# Tuning a minibinder against a chia enzyme, one side chain at a time

The target is rosmarinate synthase-like isoform X1 from Salvia hispanica, or possibly one domain of it, and the binder is a 72-residue miniprotein. Every structure and binding outcome here is computed, and none is measured.

Target sequence: MKTRVIESTMVKPMEETPSGCVWLSNIDLVLPETHHTRCIYFYRCDGGASFFDTAALKAALSRTLVEFYPYAGRLRRDDNGRIEINCNGEGVSFVEVECDGALDDLGDFCIPRPDLSLAPTVDYSKGISTFLPFLVKLTRFKCSGATLGFAGEHHTTDGISGNNFINTWSAIARGLTTVPPASC

Starting design: MVIEVDDDRDLRALFKALLKLLDSAKVEYDELNDRWTLFAPLSKDDDRTLVVYYDEEDGKYRARIERGVGFF

Predicted structure:
Amino acid sequence: MKTRVIESTMVKPMEETPSGCVWLSNIDLVLPETHHTRCIYFYRCDGGASFFDTAALKAALSRTLVEFYPYAGRLRRDDNGRIEINCNGEGVSFVEVECDGALDDLGDFCIPRPDLSLAPTVDYSKGISTFLPFLVKLTRFKCSGATLGFAGEHHTTDGISGNNFINTWSAIARGLTTVPPASC
Amino acid sequence: MVIEVDDDRDLRALFKALLKLLDSAKVEYDELNDRWTLFAPLSKDDDRTLVVYYDEEDGKYRARIERGVGFF
């Protein structure tokens, strides 16, 4: 299975957002290391063009980041070693790739090894200021299937409701204003 | 009812089968604890979701049906 990068974008909030540092938790003093939780959504049908349209996904993300603007910031440690987010609006990494295989050919590699295939990779060797709080990888397959992979920094997604962030992004991407989809 | 998945090989076989049979699914991986959670909507028109998760109290993977689970 081969992949090719189509485009790499830093998606920023679509409007000016508050600046400054946001502290995530005092628990950081007990657990100084960080990691990213990885999540992969699999879609056998490349949904309607508007749902899987890359421009629509990025626009929805850009709108969502206005409310959830710390996700567009960068991590740092304060003088006491606490992890905080510098809300500087630098954006969320969004990488689109094309895979030369079909979704059904993925086998076991995508589930037990998300850092090898379908979720964004993070290099922890270069210091906390290089960690993005949230990264996105969209993979398009030849058979119309797609995967949408996320990597969310643990302190960020626990401290600033990661589920609400994802659900808001999804609702905007689907074009919903008042009622979420009743199914899938 | 509790459906037990006794080892990692069986868990992978279940995830692979579900990903092939359903229109969409989500897997979450907790790298720190080496734990998986699978979410699989039962159909496009159904708000029920099959959730396969690690039950910390029992030390085993279990499955249940939930309603109203958000799904991208």

The binder's first strand pairs with the target strand running through R38, I40 and F42. Its first helix lies against target F42 and the stretch from G107 to P112. At the binder's C-terminus, F71 rests on target Y41 and Y43, while F72 reaches in among target L57, L148, W169 and their neighbors.

Each trial mutates the parent sequence, meaning the best binder so far.

## 1. K26L/P41I

K26, on the binder's first strand, lies against target C39 and Y41. P41, on its second strand, has no steady target contact. The double mutant is a poorer predicted binder. L26 keeps Y41 but loses C39, so branched leucine may fit this surface less well, though replacing the proline could also matter.

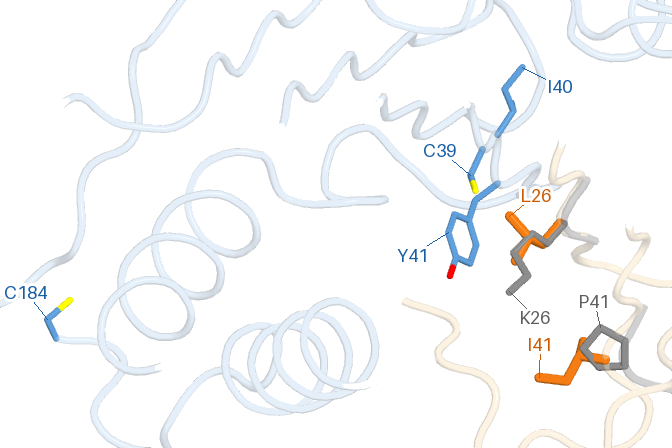
K26L/P41I near target C39, I40 and Y41, with old side chains gray, new ones orange and target residues blue. Throughout, dashed lines are the polar contacts of just the one model drawn; only those that persist from model to model count as bonds in the text.

## 2. K44R/D46R

Neither of these binder loop residues touches the target consistently. The change is predicted to be neutral. R44 on the binder finds no partner, and R46 sits near the like charge of target R174 at no evident cost.

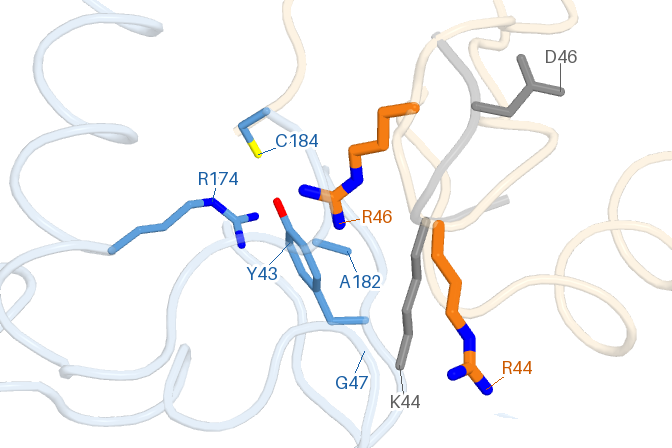
K44R/D46R near target Y43 and R174, with the old binder overlaid on the new pose.

## 3. K16E/L22R

In the binder's helix, K16 touches target G107 and forms a salt bridge with D108, while L22 only grazes target R44. Predicted binding stays about level. E16 loses both contacts and the pose shifts, bringing binder W36 onto target R38 and L116. The bridge may be dispensable, or the new packing may compensate.

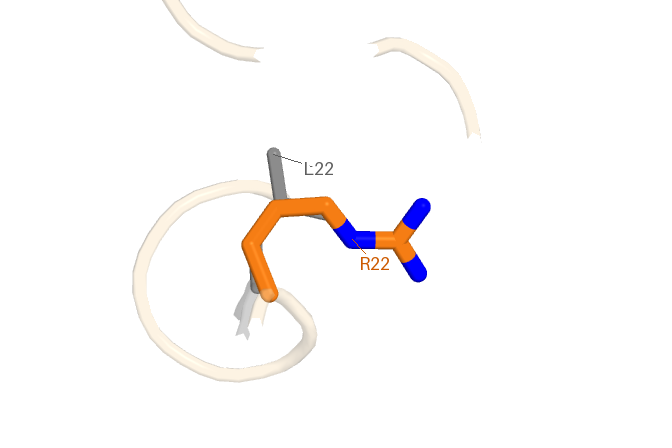
L22R, with no target residue close enough to draw.

## 4. S24D/F72Y

Binder S24 sits against target Y43, and F72 occupies a largely hydrophobic pocket. The pair is computed to be strongly unfavorable. No reliable pose emerges, so there are no contacts to interpret. Burying a hydroxyl or putting a charge against Y43 could each be costly.

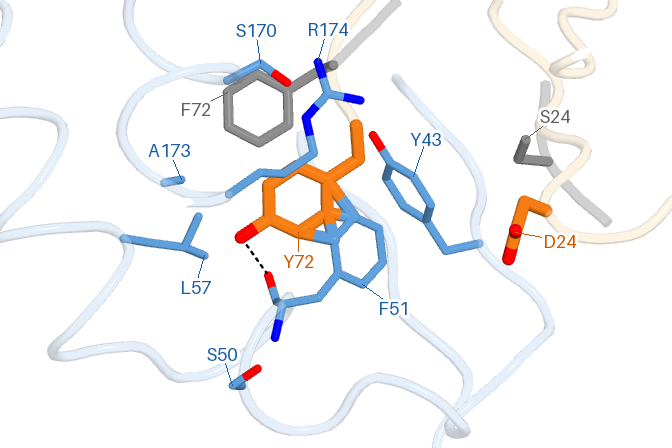
S24D/F72Y with target Y43, L57, S170 and R174.

## 5. K26M

Binder K26 spans target C39 and Y41. With methionine there, the design comes out ahead in the prediction and becomes the parent sequence. M26 retains both contacts, and binder G68 and G70 gain backbone hydrogen bonds to target N167 and Y41. Methionine is flexible and unbranched like lysine but uncharged, which probably suits this surface. Leucine, by comparison, missed C39.

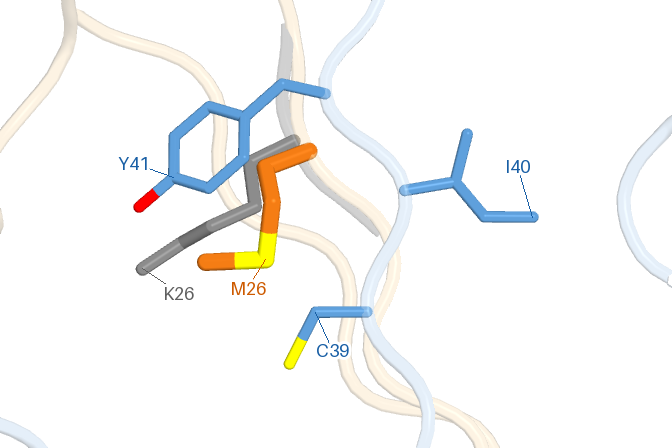
K26M beside target C39, I40 and Y41.

## 6. K16R/F72A

Binder K16 pairs with target D108, and F72 fills the pocket lined by target L57, L148 and W169. This variant is predicted to bind much worse. R16 preserves the salt bridge, but A72 merely brushes target Y41, and binder F71 moves toward L148. Losing the buried ring is the likelier cause.

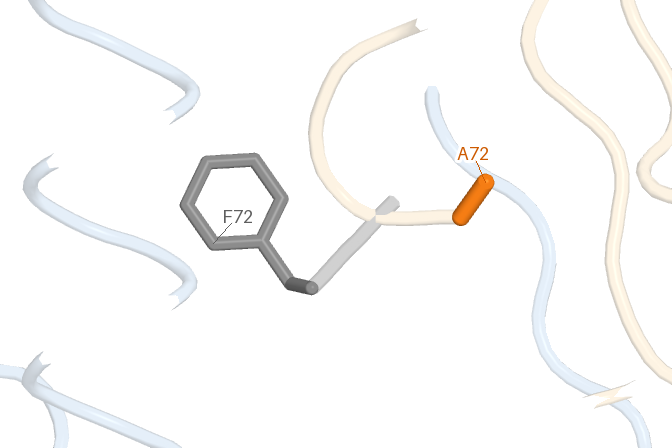
F72A, with the old binder overlaid on the new pose and no target residue close enough to draw.

## 7. D23G/V27Y

Binder D23 meets target R44 through a backbone hydrogen bond and a salt bridge. V27 pairs with the backbone of target I40 and leans on F42. Together the mutations are predicted to be beneficial, and both join the parent sequence.

Y27 packs against I40 as well as F42. G23 gives up the salt bridge but keeps the backbone bond, and binder K20 gains its own backbone bond to R44. The larger ring may cover more hydrophobic surface, and glycine may ease the turn out of the helix, but their contributions cannot be separated.

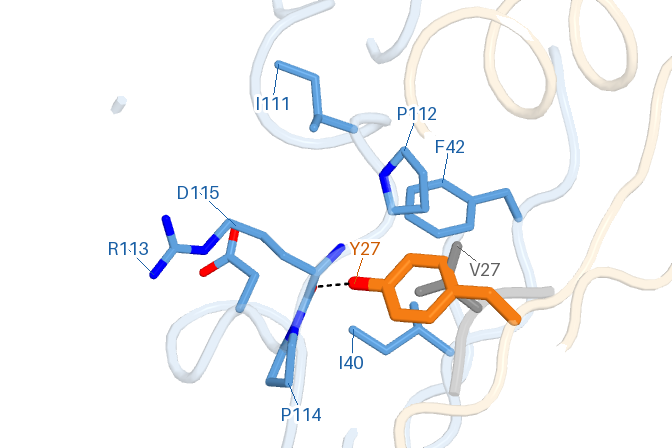
V27Y among target I40, F42 and I111 through D115.

## 8. E31P

Binder E31 sits in a loop, skimming target H35, H36 and R38. The prediction shows little change. P31 settles against H35, suggesting that this edge of the interface does not need the acid.

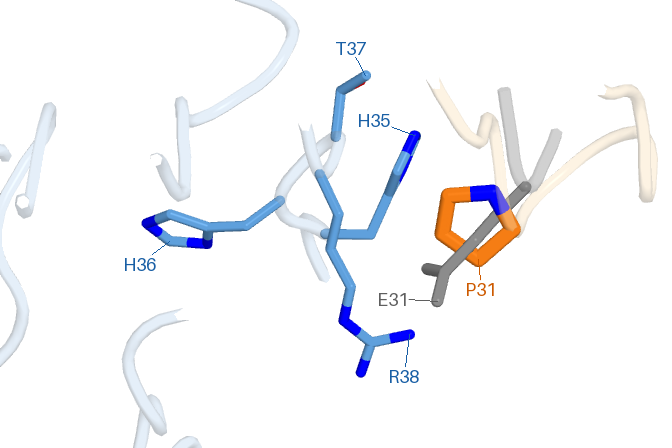
E31P beside target H35 through R38.

## 9. G70P

The backbone of binder G70 hydrogen-bonds to target Y41 and N167. Proline is predicted to be neutral here. It keeps the Y41 bond and packs against target I166 and N167, perhaps offsetting the lost bonds from binder positions 68 and 70 to N167.

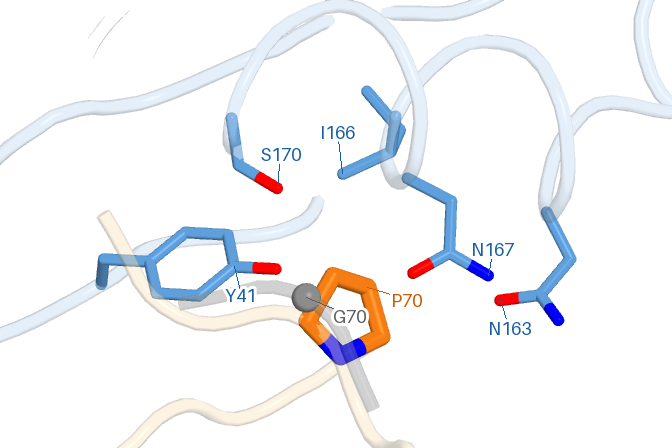
G70P near target Y41, I166 and N167.

## 10. F72N

The ring of binder F72 is surrounded by target Y41, F52, L57, L148, W169 and S170. The mutant falls far behind in the prediction. N72 makes only glancing contacts, and binder F71 shifts toward target L148 and F150 without making up the loss. This single mutation isolates position 72, where a small polar amide apparently cannot replace a buried hydrophobic ring.

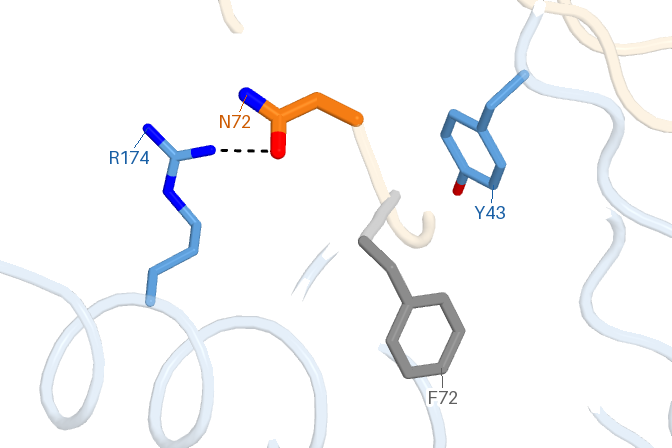
F72N near target Y43 and R174, with the old binder overlaid on the new pose.

## 11. R12K/F39Y

R12, in the binder's helix, rests on target I111, while binder F39 has no lasting target contact. Predicted binding is essentially unchanged. K12 touches I111 too, probably because either long side chain can do the job, and Y39 stays out of the interface.

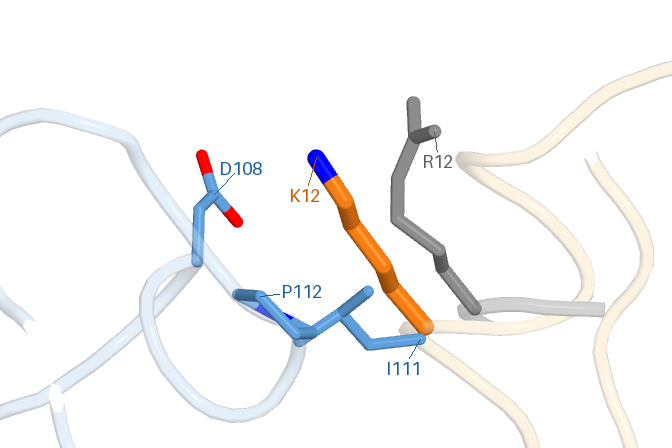
R12K near target D108, I111 and P112.

## 12. L32Y/G70A

Binder L32 touches target H35, and G70 bonds through its backbone to target Y41 and N167. The variant draws level with the parent sequence in the prediction. Y32 adds packing on target L31 and P32 and a hydrogen bond to the backbone of target V30. A70, like proline, trades hydrogen bonding to N167 for packing. More contacts need not improve predicted binding.

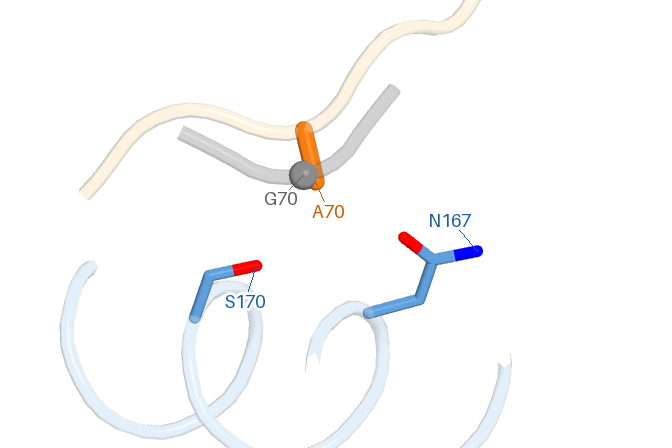
G70A beside target N167 and S170.

## 13. L19I/D45G

L19, in the binder's helix, packs against target F42 and R44. Binder D45 makes no steady contact. The pair is computed to be neutral. I19 keeps both partners and adds target F109, so one similarly sized hydrophobic residue seems able to stand in for another.

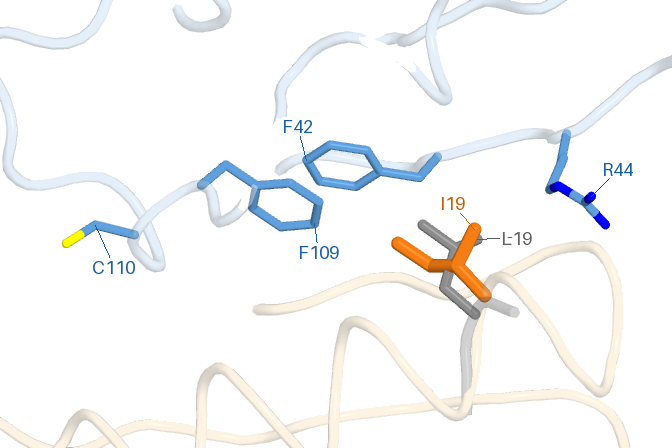
L19I among target F42, R44, F109 and C110.

## 14. Y27F/F71V

Binder Y27 covers target I40 and F42, while F71 lies on target Y41 and Y43. The result is a much poorer predicted binder. F27 reproduces the tyrosine's contacts, whereas V71 makes backbone bonds to target S170 and R174 but no longer packs on either target ring. That points to F71V, although neither mutation is tested alone.

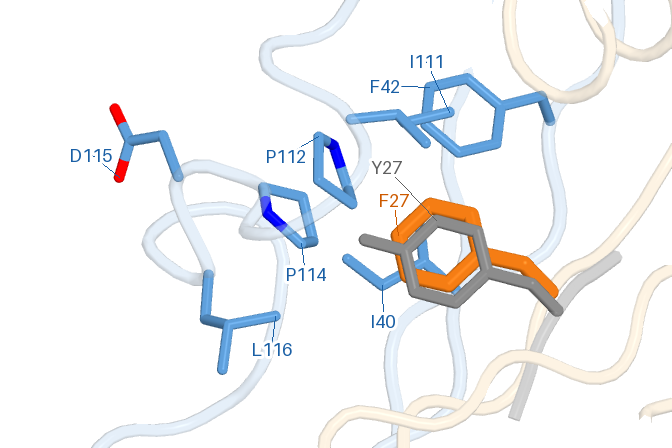
Y27F among target I40, F42 and P114.

## 15. L19E

Binder L19 sits against target F42 and R44. Glutamate is predicted to be strongly deleterious. E19 forms a salt bridge with R44, but both it and binder F15 lose touch with F42, and binder K20 loses its bond to R44. Since leucine and isoleucine both serve here, hydrophobic cover for F42 appears to be worth more than the charge pair.

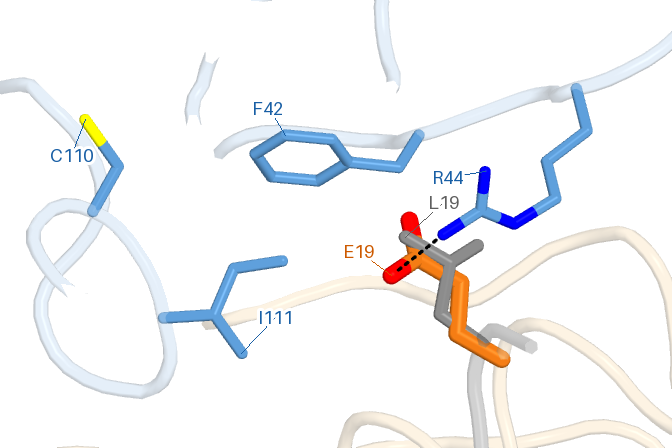
L19E beside target F42 and R44.

## 16. E28L/E31F

Binder E28 lies against target C39, and E31 lightly touches target H35, H36 and R38. This design comes out behind in the prediction. The pose shifts, with L28 on target I40 and Y41, and F31 on target R38, I40, P114 and L116. Binder F15 and L19 both leave target F42, so the new packing may come at the expense of the helix's seat.

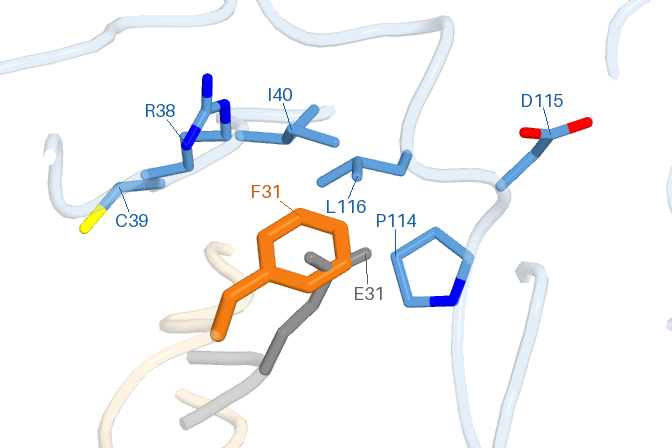
E31F near target R38, I40, P114 and L116, with the old binder overlaid on the new pose.

## 17. G23E

Binder G23 makes a backbone hydrogen bond with target R44. The mutation is computed to be highly unfavorable. E23 keeps that bond but forms no salt bridge, and binder K20 loses its bond to R44. The turn may accommodate glutamate less readily than glycine or the original aspartate, though the contacts hardly explain so large a drop.

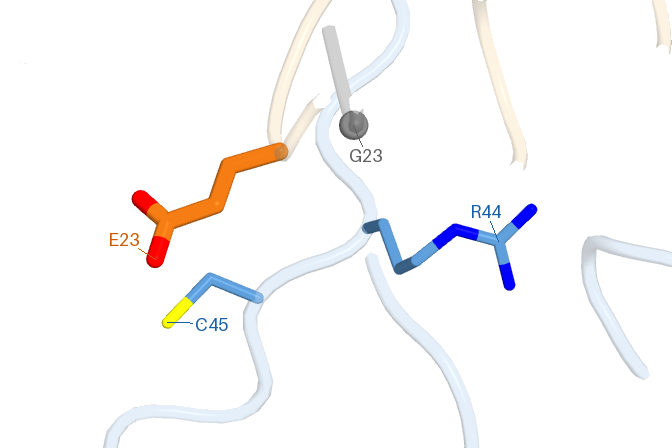
G23E next to target R44 and C45.

## What this target wants

The best design comes from trial 7 and carries D23G, K26M and V27Y. It is predicted to bind far better than the starting design, with a confidently modelled interface.

Final design: MVIEVDDDRDLRALFKALLKLLGSAMYEYDELNDRWTLFAPLSKDDDRTLVVYYDEEDGKYRARIERGVGFF

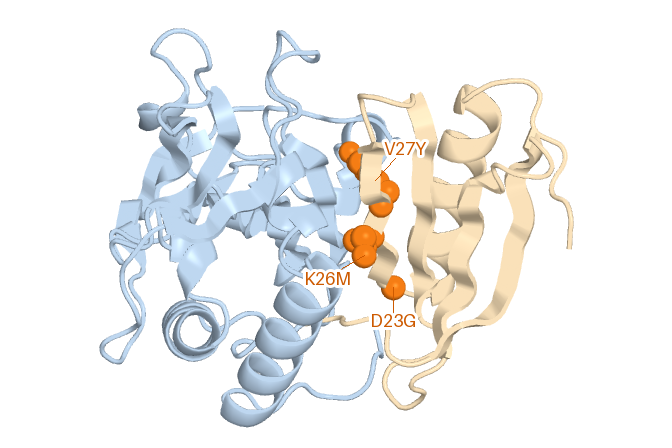
The final complex, with the target pale blue, the binder pale orange and side chains that differ from the start as orange spheres.

The predictions favor a binder strand paired with target R38 through F42, carrying methionine at 26 across target C39 and Y41, and an aromatic ring at 27 over target I40 and F42. They favor glycine in the turn at binder position 23, and leucine or isoleucine at 19 to cover target F42. At the C-terminus they favor two phenylalanines: F72 in the pocket formed by target L57, L148 and W169 and, less certainly, F71 on target Y41 and Y43.

Binder positions 12, 16, 32 and 70 appear tolerant of the substitutions tried, as does 31 of proline. The predictions argue against glutamate at 19 or 23, a small or polar residue at 72, and extra hydrophobic packing that draws the helix off target F42.